Engineer: What chemical problem does this site on the MerR family transcriptional regulator from Mycobacteriaceae pose for an antibody?

Analyst: It is a mixed surface. Acidic side chains, exposed arginines and a small greasy patch lie close together, so a binder has to match charges and bury nonpolar surface at once. These proteins typically bind DNA and control transcription.

Engineer: Here are the sequences, with residues numbered sequentially along each chain.

Target: MPADHPSRSLGVYGISVAAELSGTAADSLRLWERHGLLVPARTNGGTRRYSSDDLTRIRRITTLVAAGVNIAGIARILDLEDDNTALRATINQSSE

Starting antibody, variable domains: VH: QVQLVESGGGLVKPGGSLRLSCVSSGFTSDYAWMSWVRQAPGGGLEWVANIRLANNEIYYVDSVKGRFTSSRDNTKNSLFLQLNSLRAEDTGIYYCTRDYLNRHNWGQGTLVTVSS VL: DVVLTQSPLSLPVILGQPASISCRSSQSLDDEYGITDLNWFQQRPGQSPRRLIYKVSNRASGVPERFSGSGSGTDFTLEISRVEAEDVGIYYCMQTQTEPYTFGQGTKVEIK

Computed backbone of the complex, before any changes:
Amino acid sequence: MPADHPSRSLGVYGISVAAELSGTAADSLRLWERHGLLVPARTNGGTRRYSSDDLTRIRRITTLVAAGVNIAGIARILDLEDDNTALRATINQSSE
Amino acid sequence: QVQLVESGGGLVKPGGSLRLSCVSSGFTSDYAWMSWVRQAPGGGLEWVANIRLANNEIYYVDSVKGRFTSSRDNTKNSLFLQLNSLRAEDTGIYYCTRDYLNRHNWGQGTLVTVSS
Amino acid sequence: DVVLTQSPLSLPVILGQPASISCRSSQSLDDEYGITDLNWFQQRPGQSPRRLIYKVSNRASGVPERFSGSGSGTDFTLEISRVEAEDVGIYYCMQTQTEPYTFGQGTKVEIK
């Protein structure tokens, strides 16, 4: 059966491929998962599967790492960015 | 500051249906997991459904597949669990939970009783 | 499915003394990623469960230092160094290493 393009949320990538696609090391992905910054899907055997949404999350993290933010700061900034996005969406919806 | 509030529980006969709600407040991140967990009379806990908020991908325990359906309304910060074809063994307190950044929050639970 | 077996199921304790709860998994929870998602929850009478320990040994925010977790592979332990009256309740181990996620049967901790 020909496969449709996988959805952005479907976990299709293993850790080595996700590391390559995001320009980071596999050990960094493990570290970020340990701290709860990254939560990939798992198969029934526990193997991690990374989605396009996970790659987007990884890019947000790498941007903050490059800016010199430590893990605790990254967690807070990601949370604040998400709150800001939600608030802006609410404002735009009210304006319509 | 984070709050999860379940509602929609009640008494229903076998074969009946209920719709549970979980309203969240205190943060809005979609990069989190939410779950429905039930507690049987006598205390046993059972994971029922796991919801990946980023993509609304939902996993169910086998005993409820085809009978329970979870859904989400992001505009009202609400997670729903539709309980169909209820059985006596589905009786229990149903909790919603949220796991984000290794922080795990539970609601107060809503009681579902399935009895003739 | 991963079966988690707790021991003991009932644990009478003396205030100020240590207490220990065992959780054994039917299969190893270690993985090649260096992550073992074994959790401990506490449910006080009349309350919802709360997480005490995540990833074997990390205390959740606000959890007193008297609680500690340890273990690897199939054998895990929750320890309370000095039991306090507020520690009464039911304790559960839970794994989120592989689906379906599963709980131990619970251990009821009571003051003697």

Analyst: The structures and the effects discussed here are computed from models of the interface; no experiment has measured them. On the target, the acids include D53, D54, D79, D82 and D83, the arginines include R34, R42, R48 and R57, and the greasy patch includes L37, V39, A75 and L78.

Engineer: Start with heavy-chain W33 in CDR-H1, which packs on target V39. What does W to E at position 33 do?

Analyst: The modelled interface deteriorates. E33 has no steady target contact, and nearby heavy-chain R52 loses its salt bridge with target D54. Probably a charged side chain cannot replace a large aromatic one against valine. W33 stays.

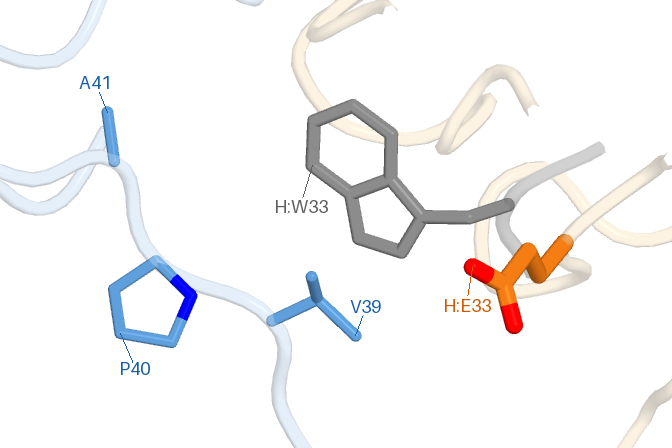
Close-up of heavy-chain W to E at position 33, with the old side chain gray, the new one orange and target V39, P40 and A41 blue. Only one of the repeated predictions is pictured each time, with dashes for its possible hydrogen bonds; the text follows the consensus of the predictions, so the two can differ.

Engineer: The next step pairs two light-chain substitutions, D to L at position 31 in CDR-L1 and T to P at position 96 in CDR-L3. How do they fare?

Analyst: The pair is expected to be a much weaker binder. Before, D31 forms a salt bridge with target R48, and the backbone of T96 hydrogen-bonds to target R42. The variant has no reliably modelled pose, so its new contacts cannot be read. Leucine has no charge to offer an arginine, which may contribute, but the two effects cannot be separated. Neither is kept.

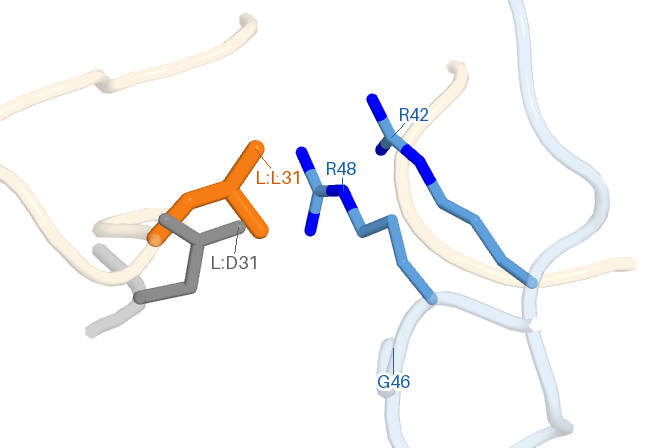
Close-up of light-chain D to L at position 31, with the variant laid onto the earlier design's pose and target R42, G46 and R48 drawn.

Engineer: Now heavy-chain Y to R at position 100, in CDR-H3, together with light-chain D to N at position 31. Could an arginine use the acids nearby?

Analyst: It does reach one, yet the combination is predicted to be very harmful. Y100 has only slight contact with target R57, L78, D79 and D82. R100 gains a salt bridge with D79 but sits near the like charge of R57, while N31 gives up the salt bridge with target R48. Repulsion at one position and a lost charge pair at the other are both plausible causes. The reference is unchanged.

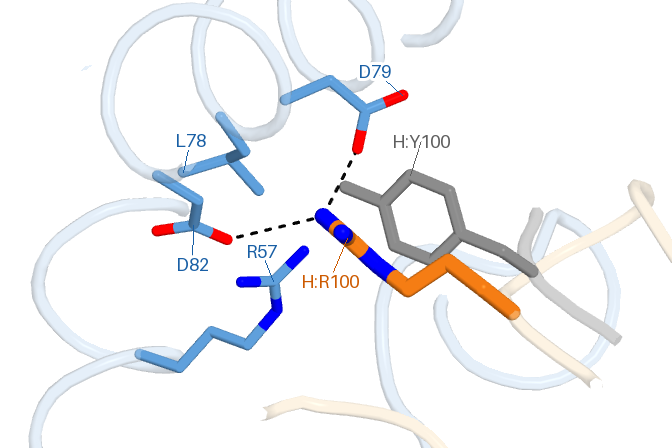
Close-up of heavy-chain Y to R at position 100, with target R57, L78, D79 and D82.

Engineer: What if heavy-chain Y100 becomes small instead, Y to S, alongside light-chain E to D at position 99 in CDR-L3?

Analyst: This pair, too, is predicted to weaken binding greatly. Neither new residue has a dependable modelled position. Serine lacks tyrosine's aromatic bulk, a likely handicap, though light-chain D99 changes at the same time and may share the blame. Both substitutions are dropped.

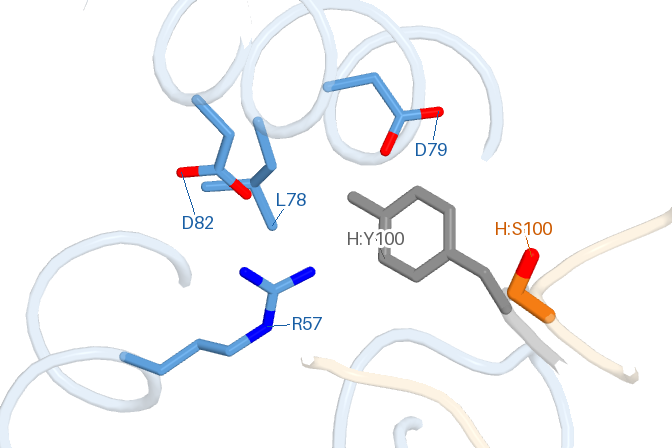
Close-up of heavy-chain Y to S at position 100, with target R57, L78, D79 and D82.

Engineer: Light-chain Y33, in CDR-L1, packs on target I15, R30 and R48 and hydrogen-bonds to the backbone of R48. Does Y to H at position 33 keep that?

Analyst: Only in part, and the modelled interface deteriorates. H33 packs on the same three residues but exchanges the hydrogen bond to R48 for one to target R30. These contacts look nearly equivalent, so they do not explain the loss. Y33 remains in the reference.

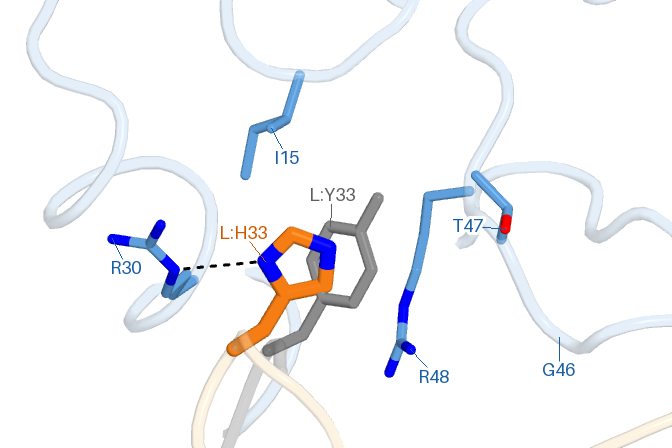
Close-up of light-chain Y to H at position 33, with target I15, R30, G46, T47 and R48.

Engineer: The following step joins heavy-chain N to T at position 55, in CDR-H2, with light-chain E to S at position 99. N55 hydrogen-bonds to the backbone of target S9; E99 has only a marginal contact with target N44.

Analyst: Together they are predicted to strengthen binding, and both enter the reference. T55 gives up the S9 contacts and packs on target D53. S99 makes backbone hydrogen bonds with target T43 and N44, perhaps the more telling gain, though the step does not show which substitution matters. Heavy-chain R52 also adds a salt bridge with D53.

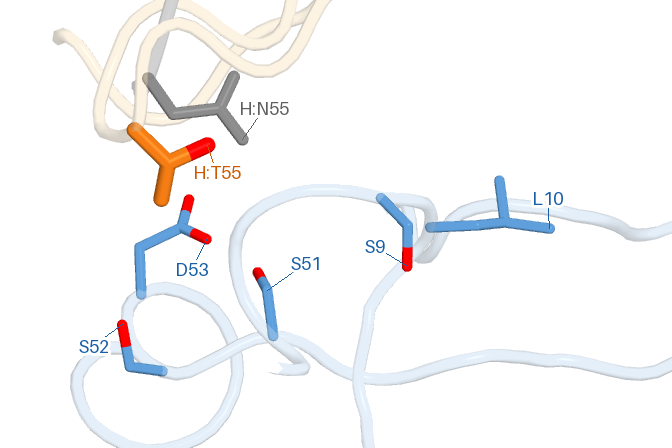
Close-up of heavy-chain N to T at position 55, with target S9, L10, S51, S52 and D53.

Engineer: Heavy-chain R52 now pairs with target D53 and D54. What follows from R to Y at position 52, combined with light-chain P to Y at position 100?

Analyst: A much weaker binder is expected. Y52 keeps the hydrogen bond to the backbone of target V39 and packs on V39 and A41, but both salt bridges disappear. Light-chain Y100 packs on target N44. The likely cost is the missing positive charge beside two acids, with the caveat that two positions change. R52 and P100 stay.

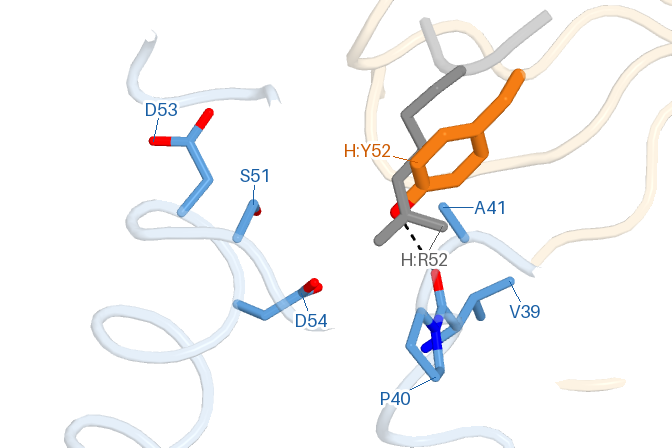
Close-up of heavy-chain R to Y at position 52, with target V39, P40, A41, S51, D53 and D54.

Engineer: Next come two neighbours in CDR-H3: heavy-chain Y to K at position 100 and L to Q at position 101.

Analyst: The modelled interface deteriorates sharply. In the reference, Y100 hydrogen-bonds to and packs on target R57 and D79, while L101 packs on target L37 and A75. Neither replacement has a trustworthy pose. Lysine brings positive charge near R57 and glutamine brings polarity to a greasy patch, so either could hurt. Both are set aside.

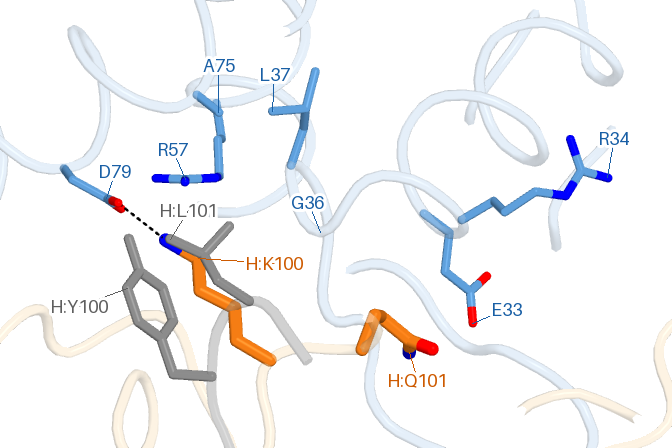
Close-up of heavy-chain Y to K at position 100 and L to Q at position 101, with target E33, R34, G36, L37, R57, A75 and D79.

Engineer: Suppose position 101 stays greasy: heavy-chain L to I at 101, with light-chain T to I at position 98 in CDR-L3.

Analyst: That is predicted to be harmless, with binding about the same. I101 still packs on target L37 and A75, as a nonpolar side chain of similar size plausibly would. I98 has less contact with target N44 than T98 does. With no clear gain, neither is carried forward.

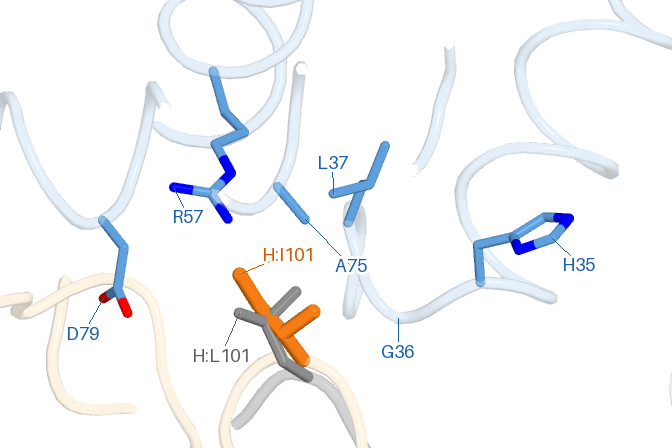
Close-up of heavy-chain L to I at position 101, with target H35, G36, L37, R57, A75 and D79.

Engineer: And heavy-chain L to M at position 101, together with light-chain Y to L at position 33?

Analyst: The modelled interface improves, and both substitutions join the reference. M101 keeps L37 and A75 and adds target L78. L33 packs on target I15, R30 and R48, so it still covers that surface without an aromatic ring. Extra nonpolar contact is a reasonable explanation, but this step alone cannot divide the benefit.

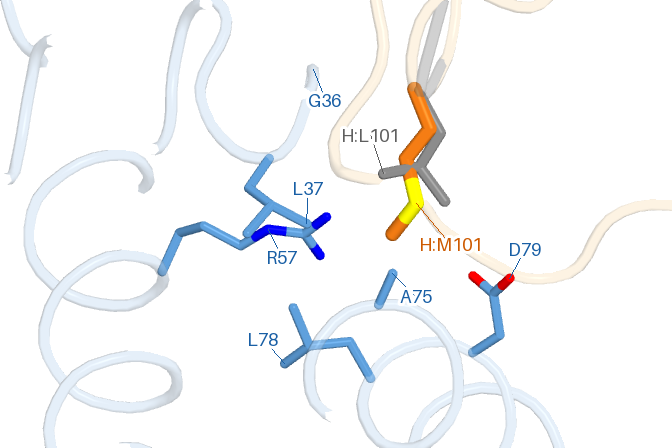
Close-up of heavy-chain L to M at position 101, with target G36, L37, R57, A75, L78 and D79.

Engineer: Heavy-chain Y31, in CDR-H1, packs on target L38, V39, D53, D54 and R57 and hydrogen-bonds to D54 and the backbone of V39. Try Y to H there, with heavy-chain Y to F at position 59 in CDR-H2.

Analyst: This pair is predicted to be harmful. H31 keeps only R57, through packing and a hydrogen bond. F59 has little contact with the target, as Y59 did. The smaller histidine probably cannot span what tyrosine covers, although F59 is not excluded as a contributor. Both tyrosines stay.

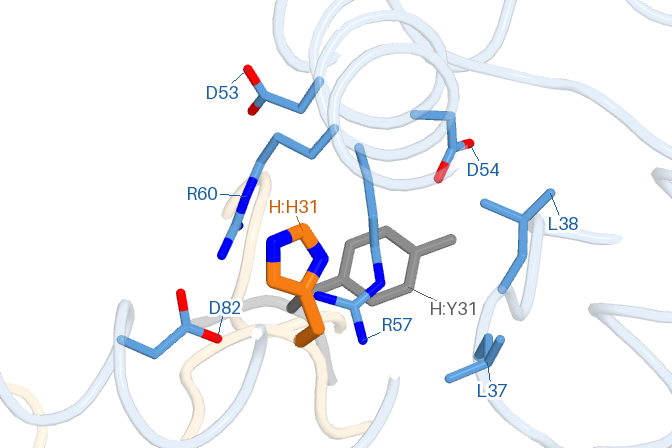
Close-up of heavy-chain Y to H at position 31, with target L37, L38, D53, D54, R57, R60 and D82.

Engineer: Now a single substitution, light-chain P to R at position 100. Proline there only grazes target N44.

Analyst: R100 is expected to be a stronger binder and enters the reference. Its own contact is just as slight. Neighbouring light-chain T98 and S99 gain contacts with N44, while heavy-chain R52 loses its salt bridge with target D53. The contacts do not clearly explain the improvement.

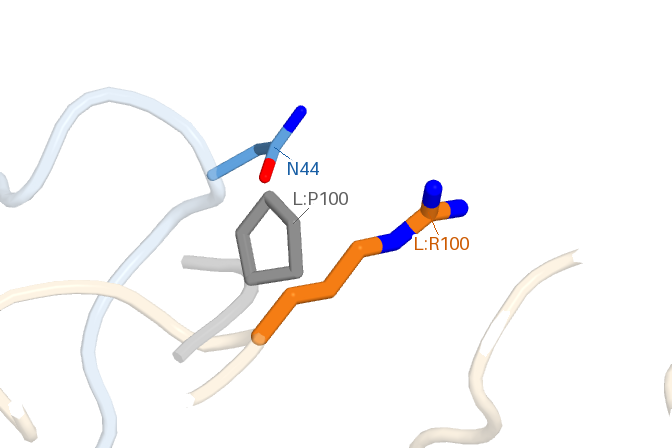
Close-up of light-chain P to R at position 100, with target N44.

Engineer: Does heavy-chain position 101 need its methionine? Consider M to L, alone.

Analyst: Apparently not: predicted binding is about the same. L101 keeps target L37 and A75 but loses L78 and D79. Both side chains are nonpolar, which probably matters more than the extra reach. M101 is retained.

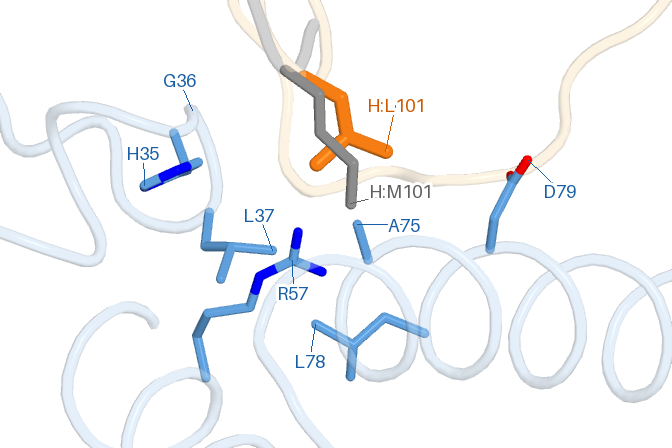
Close-up of heavy-chain M to L at position 101, with target H35, G36, L37, R57, A75, L78 and D79.

Engineer: Heavy-chain N to G at position 56, in CDR-H2?

Analyst: Harmless, by prediction. Neither residue has a steady target contact, which fits the lack of change. N56 stays.

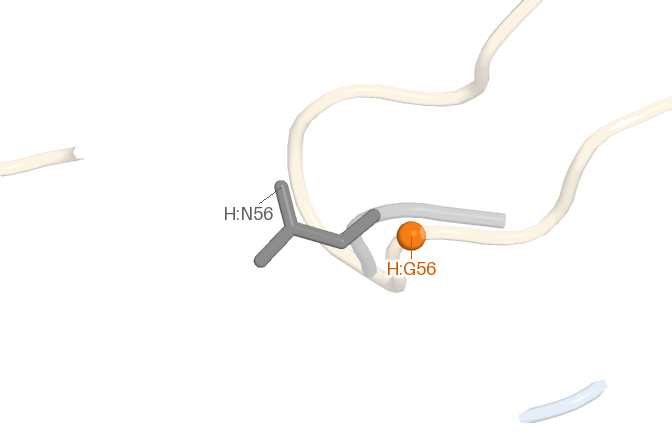
Close-up of heavy-chain N to G at position 56, with no target residue near enough to be drawn.

Engineer: Heavy-chain H to N at position 104, in CDR-H3?

Analyst: The modelled interface holds level. This position also lacks steady target contact before and after, so there is little for the substitution to disturb. H104 stays.

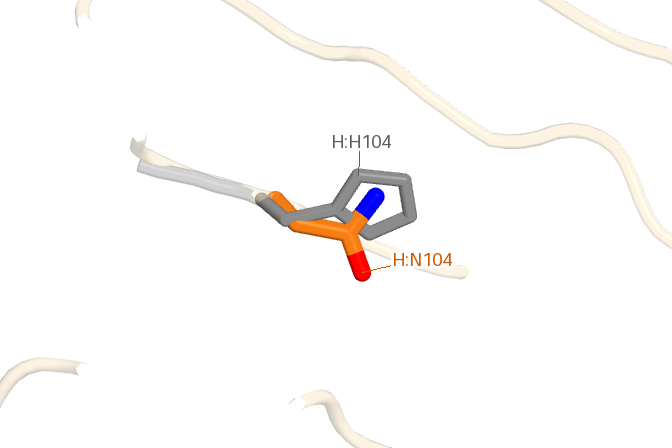
Close-up of heavy-chain H to N at position 104, with no target residue near enough to be drawn.

Engineer: Then heavy-chain D to T at position 30, in CDR-H1, with M to L at position 101.

Analyst: Predicted binding is essentially unchanged. Position 30 has no steady target contact with either residue, and L101 again keeps L37 and A75. Losing a negative charge away from the contacts seems to matter little. The reference stands.

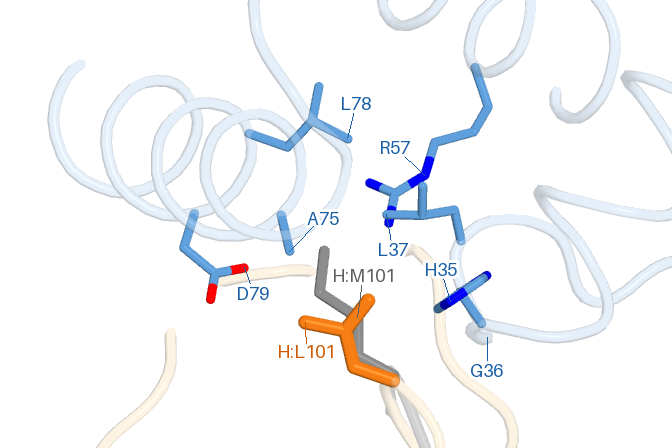
Close-up of heavy-chain M to L at position 101, from the step that also changes D30, with target H35, G36, L37, R57, A75, L78 and D79.

Engineer: And heavy-chain I to T at position 58, in CDR-H2, again with M to L at position 101?

Analyst: No meaningful change is predicted. Position 58 does not steadily touch the target either way, and L101 behaves as before. Neither substitution is adopted.

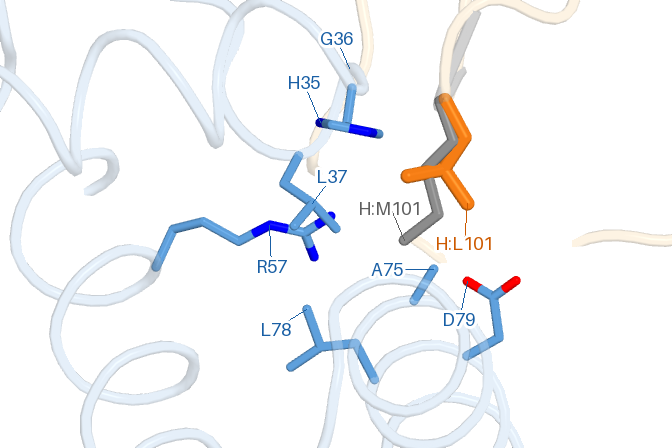
Close-up of heavy-chain M to L at position 101, from the step that also changes I58, with target H35, G36, L37, R57, A75, L78 and D79.

Engineer: Which design stands as the overall best?

Analyst: The one carrying heavy-chain N55T and L101M and light-chain Y33L, E99S and P100R. It is predicted to bind far better than the start.

Best design: VH: QVQLVESGGGLVKPGGSLRLSCVSSGFTSDYAWMSWVRQAPGGGLEWVANIRLATNEIYYVDSVKGRFTSSRDNTKNSLFLQLNSLRAEDTGIYYCTRDYMNRHNWGQGTLVTVSS VL: DVVLTQSPLSLPVILGQPASISCRSSQSLDDELGITDLNWFQQRPGQSPRRLIYKVSNRASGVPERFSGSGSGTDFTLEISRVEAEDVGIYYCMQTQTSRYTFGQGTKVEIK

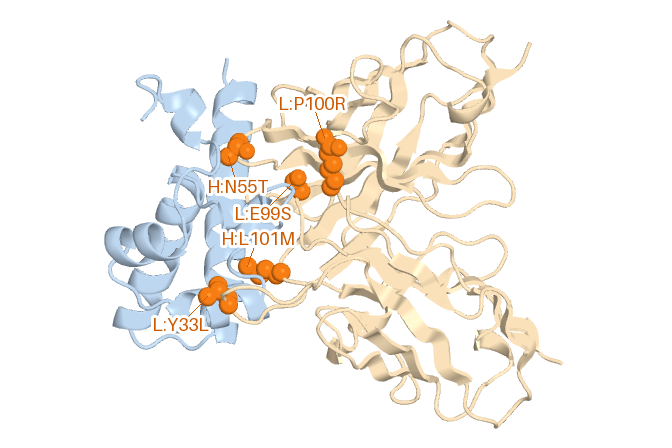
The whole final complex, with the target pale blue, the binder pale orange and the side chains that differ from the start shown as orange spheres.

Engineer: What, then, does this target want from a binder?

Analyst: On the heavy chain, the predictions favor tryptophan at 33 against V39, and tyrosine at 31 and 100, where aromatic side chains combine packing with hydrogen bonds. They favor arginine at 52 facing D54, and a nonpolar residue at 101 over L37 and A75; leucine, isoleucine and methionine all serve. On the light chain, they favor aspartate at 31 near R42 and R48, leucine at 33, serine at 99 and arginine at 100, the last without a clear contact-based reason.

Avoid glutamate at heavy-chain 33 and histidine at light-chain 33. Serine or a positive charge at heavy-chain 100, and loss of charge at heavy-chain 52 or light-chain 31, also look risky, though each was tested only alongside another substitution. Heavy-chain 56 and 104, and probably 30 and 58, tolerate change.